Researcher: The target is UPF0102 protein KGY41_08180 from Desulfovermiculus: MVARHLRYGRFGEEMARAFLVSQGYEVVGLNWRCRYGELDLVCRTQQTVVFVEVKTRNTATLETPAEALTPRKQSKLIKSASLFLSQHKLWHVQSRFDLVSVYIQTHHCQVDHVPDAFSASHPVGRGHSHWQPW

The starting nanobody, numbered sequentially along its chain, is: QVQLQESGGGLVQPGGSLRLSCAASGFTFSNYLMRWYRQAPGEEREFVAFIKDDGSDTNYADSVKGRFTISRDNGKNTLYLQMNSLKPEDTAVYFCVANRLFGRRSWGQGTQVTVSS

Backbone model:
């Protein structure tokens, strides 16, 4: 009974990583910790550093991706990302924050990717994708 | 609500200098990352220079390093680009660009710089 939530979280992070690599992202940080918190994934495209928050769900929650990012969580992510950018000398590169939701179901695993999630006060359909590893 | 207005463009001879300004309003300027971009006719927009919100960090495209200097005055809500040793290839429309970290970019309307003998 212990760790079902933790097991799904670790699996969800692995699925998110695999998805992003399949889409051509280069992973440059994994579970990067600092005094302000943790960055789940940091990826690089040619012109953008992408900070990725991974949420693992078992389909019981109807929360939108944008609703998962409380103001407190956003503040911690901004501070952590700022430290990452300073340490890696990447302030000049465009930065983006993405949300990846992994839905673990009996018969399949579905990955939803929301690019630019800090701007998701608008409908989330743009850039949205569904992906299955099997 | 973000408003950006560039000025200071014009016609200049090779080797000359210009100073561009970008007046900002409608937002808290000191919380924004600022950039200059340029676009020559028929070309894509090209990064020129970056300055962090507090001015503590700058970066330049290789093509302008040593000739251009980005600066900001947070008390006057103004971004600057000092352009020295200008070359014909610097001819372009220059845009200032503003965003918060993870925020959408806002673009000015641009100011024309023409370097010609």
């Amino acid at each position: 009974m212990v760790a079902r939530h933790l097991r799904y979280g670790r699996f969800g992070e692995e699925m998110a990583r695999a998805f992003l690599v399949s889409q051509g992202y280069e992973v440059v940080g994994l579970n990067w910790r600092c005094r302000y918190g943790e960055l789940d994934l940091v990826c690089r495209t040619q012109q953008t550093v992408v900070f990725v928050e991974v949420k693992t769900r078992n389909t019981a929650t109807l929360e939108t991706p944008a609703e998962a990012l409380t103001p407190r969580k956003q503040s911690k992510l901004i501070k952590s990302a700022s430290l990452f950018l300073s340490q890696h000398k990447l302030w000049h590169v465009q930065s983006r924050f993405d949300l990846v939701s992994v839905y673990i179901q009996t018969h399949h695993c579905q990955v939803d990717h929301v690019p630019d999630a800090f701007s998701a006060s608008h409908p989330v359909g743009r850039g949205h994708s569904h992906w299955q590893p099997w | 609500q973000v408003q950006l207005q560039e000025s200071g463009g014009g016609l200049v001879q090779p080797g000359g200098s210009l100073r561009l300004s970008c007046a900002a309003s409608g937002f808290t300027f000191s919380n924004y990352l600022m950039r200059w971009y340029r676009q020559a006719p028929g070309e894509e927009r090209e990064f020129v220079a970056f300055i962090k919100d507090d001015g503590s960090d700058t970066n330049y495209a290789d093509s302008v390093k040593g000739r251009f200097t980005i600066s900001r005055d947070n008390g006057k809500n103004t971004l600057y680009l000092q352009m020295n040793s200008l070359k014909p290839e610097d001819t372009a429309v220059y845009f200032c660009v503003a965003n918060r970290l993870f925020g959408r970019r806002s673009w000015g309307q641009g100011t024309q710089v023409t370097v010609s003998s």

Modeller: Every structure and outcome here is computed, and none has experimental confirmation.

Researcher: What is the expected outcome of the binder edits R35→K/N99→A/R104→Y?

Modeller: Probably greatly diminished binding. The variant cannot be placed reliably on the target. Originally, R35 hydrogen-bonds to the backbone of target H92, R104 grazes target D116 and S119, and N99 has no stable partner. A shorter lysine might miss that backbone, but the edits cannot be judged separately.

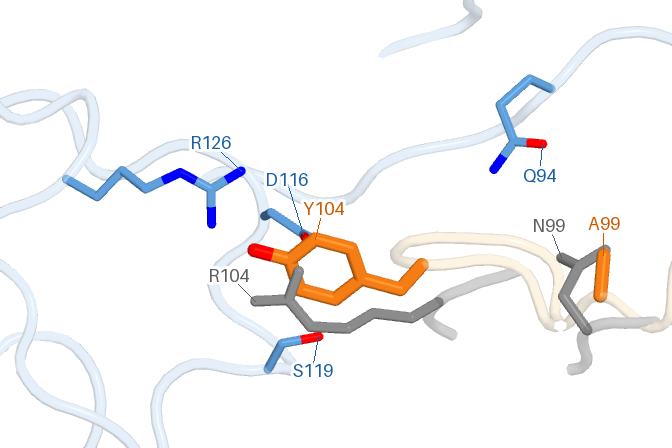
R104→Y and N99→A overlaid on the earlier pose near target Q94, D116 and S119, with old side chains gray, new ones orange and target residues blue. The close-ups each come from a single predicted structure, whose polar contacts are dashed; the discussion ignores those that don't recur across predictions.

Researcher: Does F50→L/F102→E/R105→H give the target a stronger partner than the best design so far?

Modeller: No, a much weaker one is predicted, with no dependable binding geometry. Binder F50 lies against target W91 and H92, and R105 hydrogen-bonds to target Q94. F102, in CDR3, occupies a largely hydrophobic patch including target F51, I78, A81, F97 and F118. Burying glutamate's charge there would be costly, though the other edits may contribute.

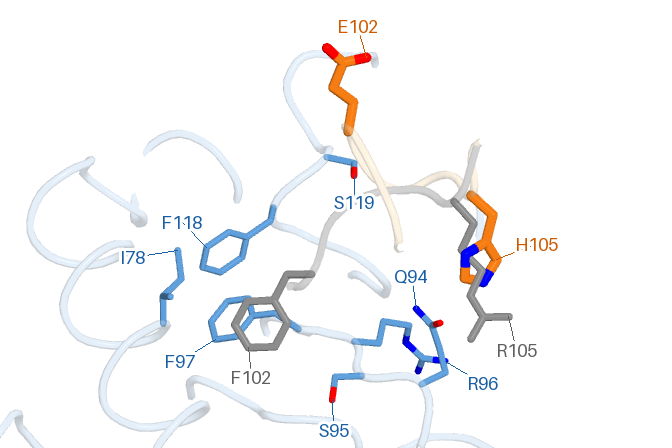
F102→E and R105→H overlaid on the earlier pose near target I78, Q94, F97 and F118.

Researcher: Does N59→M/F102→Y/R105→K make this a weaker binder?

Modeller: Yes, weaker in the prediction. M59 adds target K89 and W91 to its contact with H92, and K105 keeps the hydrogen bond to Q94. But the binder shifts, its F50 leaves H92, and Y102 retains only target I78, F97 and F118. The added hydroxyl may suit that greasy patch poorly.

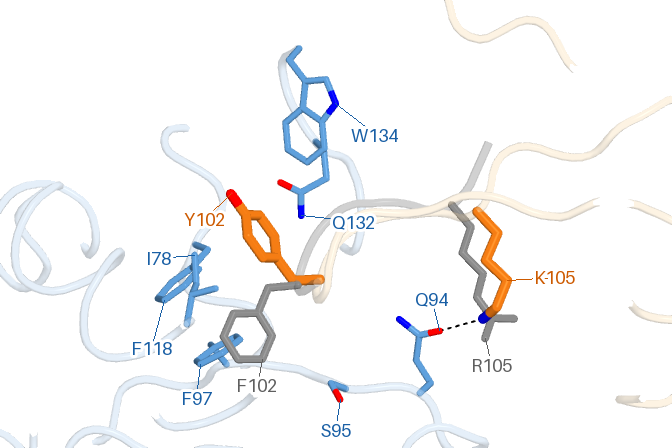
F102→Y and R105→K with target I78, Q94, F97 and F118.

Researcher: Would one anticipate F102→L to bind less well than the best design so far?

Modeller: Yes, far weaker binding is anticipated, and no convincing complex forms. This edit isolates position 102. Leucine is hydrophobic too, so the patch around target I78 and F97 seems also to need phenylalanine's size and flat ring.

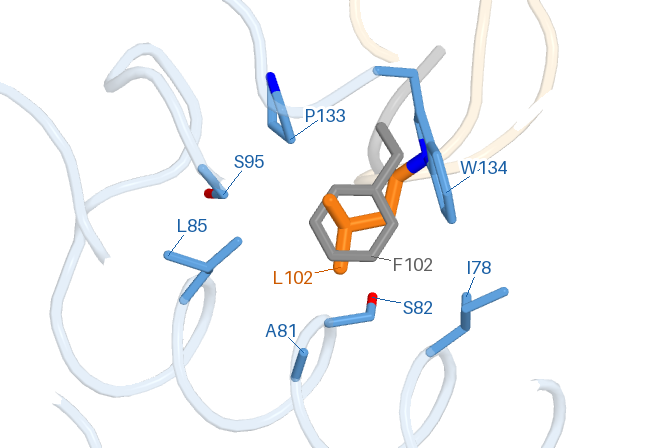
F102→L with target I78, A81, S82 and L85.

Researcher: Does F102→I/R104→N leave binding unchanged?

Modeller: No, predicted binding drops sharply, and the binder's placement is uncertain. R104 only brushes the target, so the lost ring is the likelier cause, consistent with the leucine result.

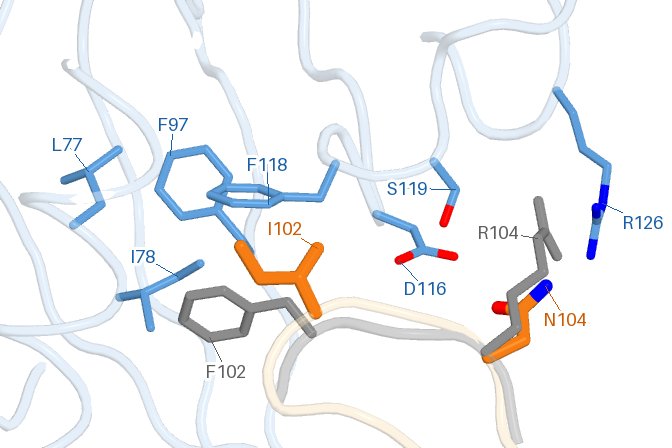
F102→I and R104→N overlaid on the earlier pose near target I78, F97, D116 and F118.

Researcher: Does N99→R lose or gain affinity?

Modeller: It loses predicted affinity. Where asparagine had no lasting contact, this CDR3 arginine hydrogen-bonds to target Q94 and the backbone of S95. Meanwhile, binder R105 stops resting against Q94. The arginines may crowd or repel each other, so extra hydrogen bonds need not help.

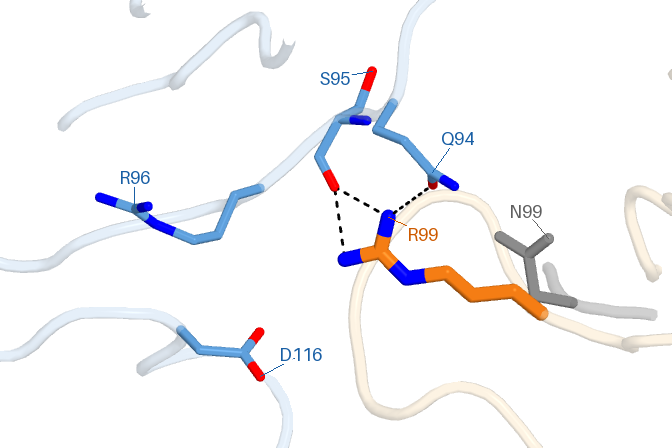
N99→R with target Q94, S95 and R96.

Researcher: What is the expected outcome of R105→Y?

Modeller: Probably improved binding, and the edit is carried forward. Tyrosine gives up arginine's hydrogen bond to target Q94 but still lies against that residue, while binder L101 trades target W91 for I78. A ring may cover Q94 better than a flexible, charged chain does.

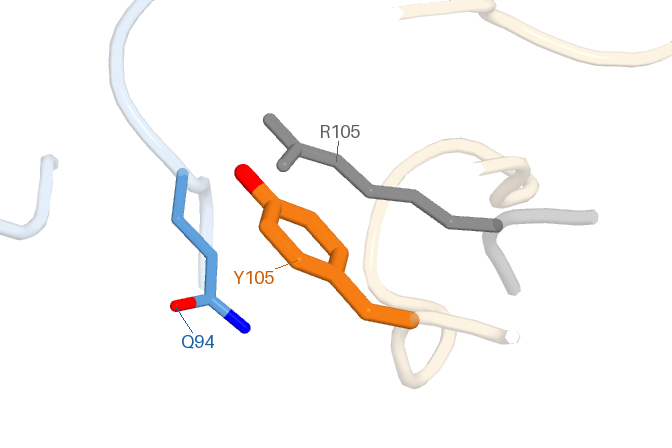
R105→Y with target Q94.

Researcher: Does F102→Y/R104→G give the target a stronger partner than the best design so far?

Modeller: No, a far weaker one is expected, without a trustworthy pose. Tyrosine again brings a hydroxyl to the hydrophobic patch, and glycine may loosen CDR3 while removing the light touch on target D116 and S119. Either could matter.

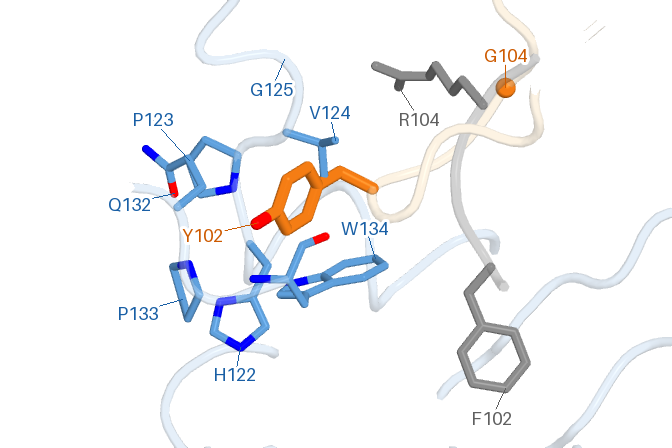
F102→Y and R104→G overlaid on the earlier pose near target H122, P123 and W134.

Researcher: Does D53→H make this a weaker binder?

Modeller: No, predicted binding is about the same, so the edit is not kept. The CDR2 aspartate had no regular partner. Histidine reaches target W134, as does binder L101, and binder R100 hydrogen-bonds to target Q132. The contacts don't explain why these additions bring no gain.

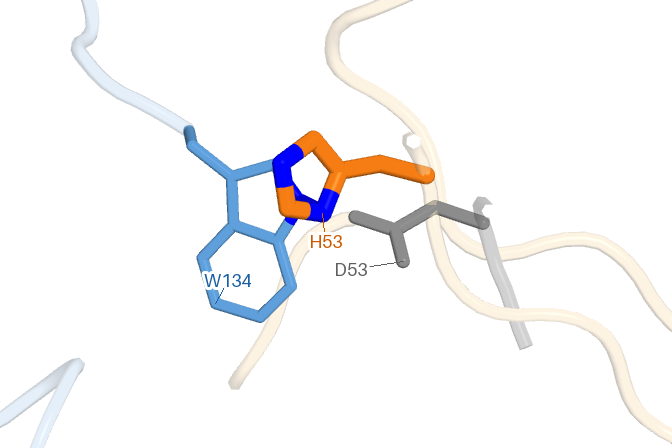
D53→H with target W134.

Researcher: Would one anticipate R100→S/Y105→K to bind less well than the best design so far?

Modeller: Yes, much weaker binding is anticipated, with no reliable fit. Binder R100 touches target W134 and hydrogen-bonds to its backbone, which serine is probably too short to do. Lysine also removes the helpful ring beside target Q94.

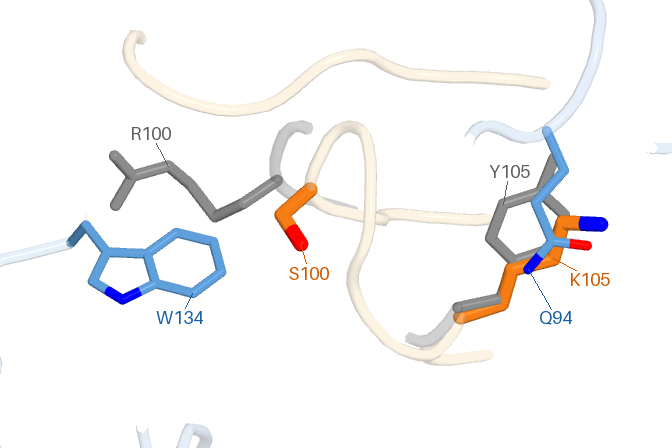
R100→S and Y105→K overlaid on the earlier pose near target Q94 and W134.

Researcher: Does N59→D/F102→K leave binding unchanged?

Modeller: No, computed binding goes down. D59 leaves target H92 and merely skims K89, while K102 keeps only target I78, F97 and F118. The binder moves, its R35 switching from the backbone of H92 to that of W91, and its F50 losing H92. A charge in the hydrophobic patch and a looser hold on H92 are both plausible causes.

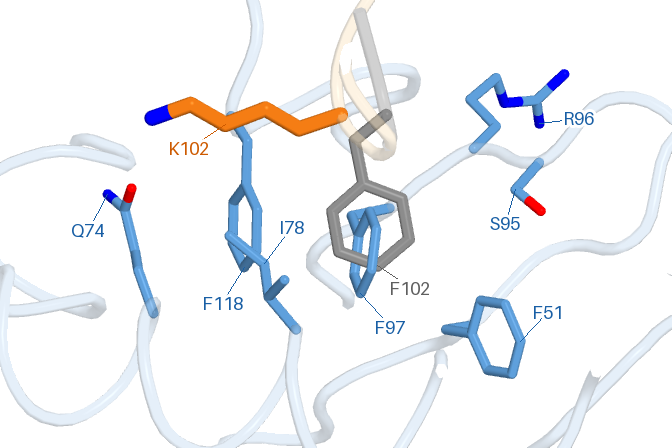
F102→K with target F51, I78, F97 and F118.

Researcher: Does N31→S/L33→F/L101→P lose or gain affinity?

Modeller: It gains predicted affinity and becomes the best design so far. In CDR1, F33 keeps leucine's contact with target W91 and adds W134, while position 31 still has no steady partner. P101 leaves target I78 for W134. The pose shifts, bringing binder K52 and D53 to W134 too, and F102 gains target L85 while losing R96 and F118. Enclosing W134 may be the benefit, and proline may stiffen CDR3, but no edit can be credited alone.

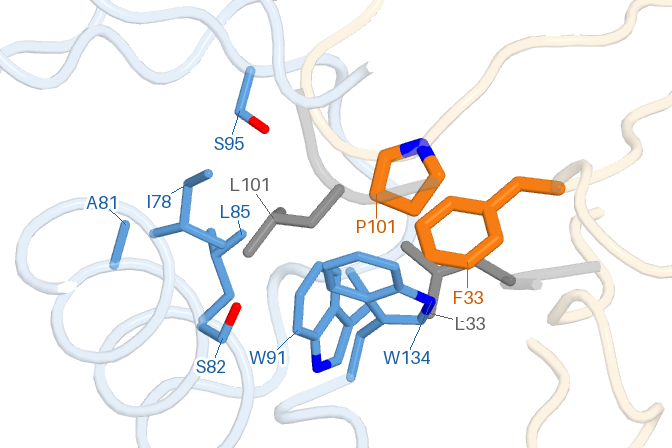
L101→P and L33→F with target I78, L85, W91 and W134.

Researcher: What is the expected outcome of K52→W/R100→S/G103→I?

Modeller: Probably severely diminished binding, and the complex is poorly defined. Binder K52 sits against target W134, R100 now hydrogen-bonds to the backbone of target A120, and G103 lies close to target Q94 and S95. Serine probably loses that bond, and the bulkier replacements may not fit.

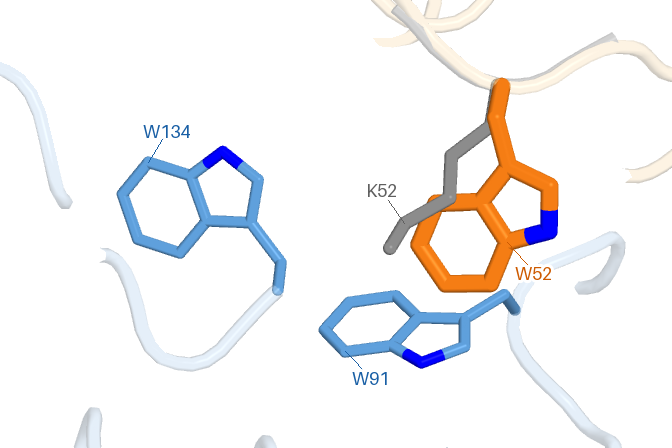
K52→W overlaid on the earlier pose near target W91 and W134.

Researcher: Does D53→H/R100→Y give the target a stronger partner than the best design so far?

Modeller: Yes, a stronger partner is predicted, and both edits stay. Y100 exchanges the backbone hydrogen bond for broad contact with target A120, S121, H122, P123 and W134. H53 lies against W134, replacing aspartate's hydrogen bond, and binder S31 and Y32 now engage target H122. D53→H alone made little difference earlier, which points toward the tyrosine, but that was in a different design.

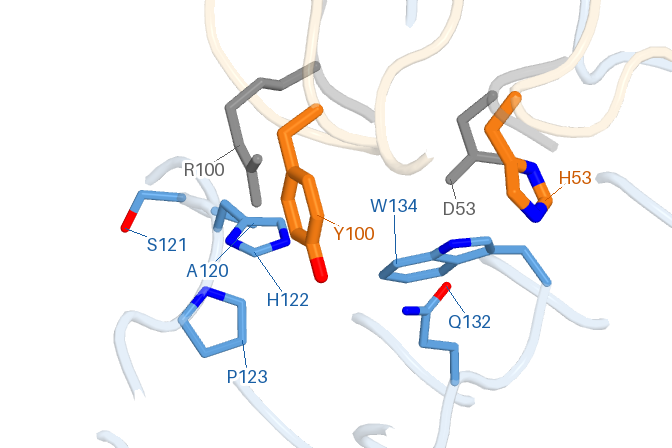
R100→Y and D53→H with target A120, H122, P123 and W134.

Researcher: Does F50→H/G103→L make this a weaker binder?

Modeller: Yes, far weaker by prediction, with no credible placement. Histidine offers target W91 and H92 a smaller, more polar ring. Leucine adds bulk where glycine just skirts target S119 and A120, and may restrict the loop's bend. Their effects cannot be separated.

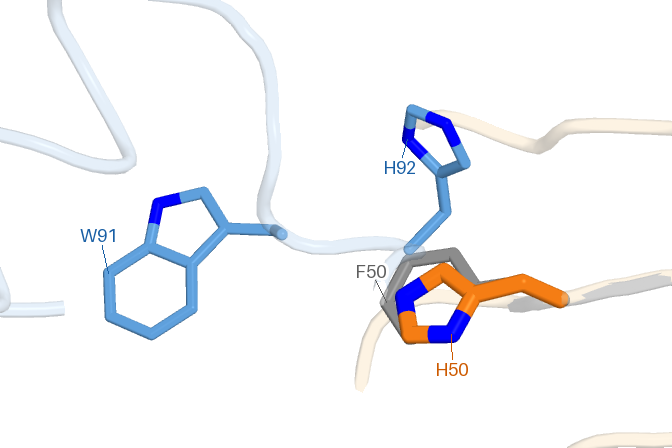
F50→H overlaid on the earlier pose near target W91 and H92.

Researcher: Which design comes out best overall?

Modeller: The one carrying N31→S/L33→F/D53→H/R100→Y/L101→P/R105→Y, with a confidently modelled interface and far better predicted binding than the start: QVQLQESGGGLVQPGGSLRLSCAASGFTFSSYFMRWYRQAPGEEREFVAFIKHDGSDTNYADSVKGRFTISRDNGKNTLYLQMNSLKPEDTAVYFCVANYPFGRYSWGQGTQVTVSS

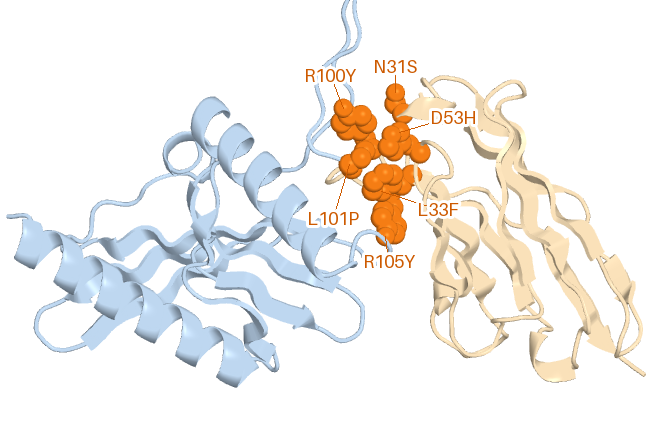
The whole final complex, with the target pale blue, the binder pale orange and side chains that differ from the start as orange spheres.

Researcher: What does this target want from a binder?

Modeller: The predictions favor phenylalanine at binder position 102, nestled among target I78, A81, L85, W91, F97 and W134. Every variant replacing it fares worse, although only leucine is tried alone. They also favor rings around it: Y100 along target A120 to P123, H53 and P101 against W134, F33 and F50 against W91, and Y105 against Q94.

Polar contacts complete the modelled interface. Binder R35 hydrogen-bonds to the backbone of target H92, S31 hydrogen-bonds to target H122, and R104 forms a salt bridge with target D116.

The predictions argue against charged or aliphatic side chains at binder position 102, and against arginine at 99. Serine at 100, bulk at 103 and replacing F50 also look unfavorable, though that evidence comes only from combined edits.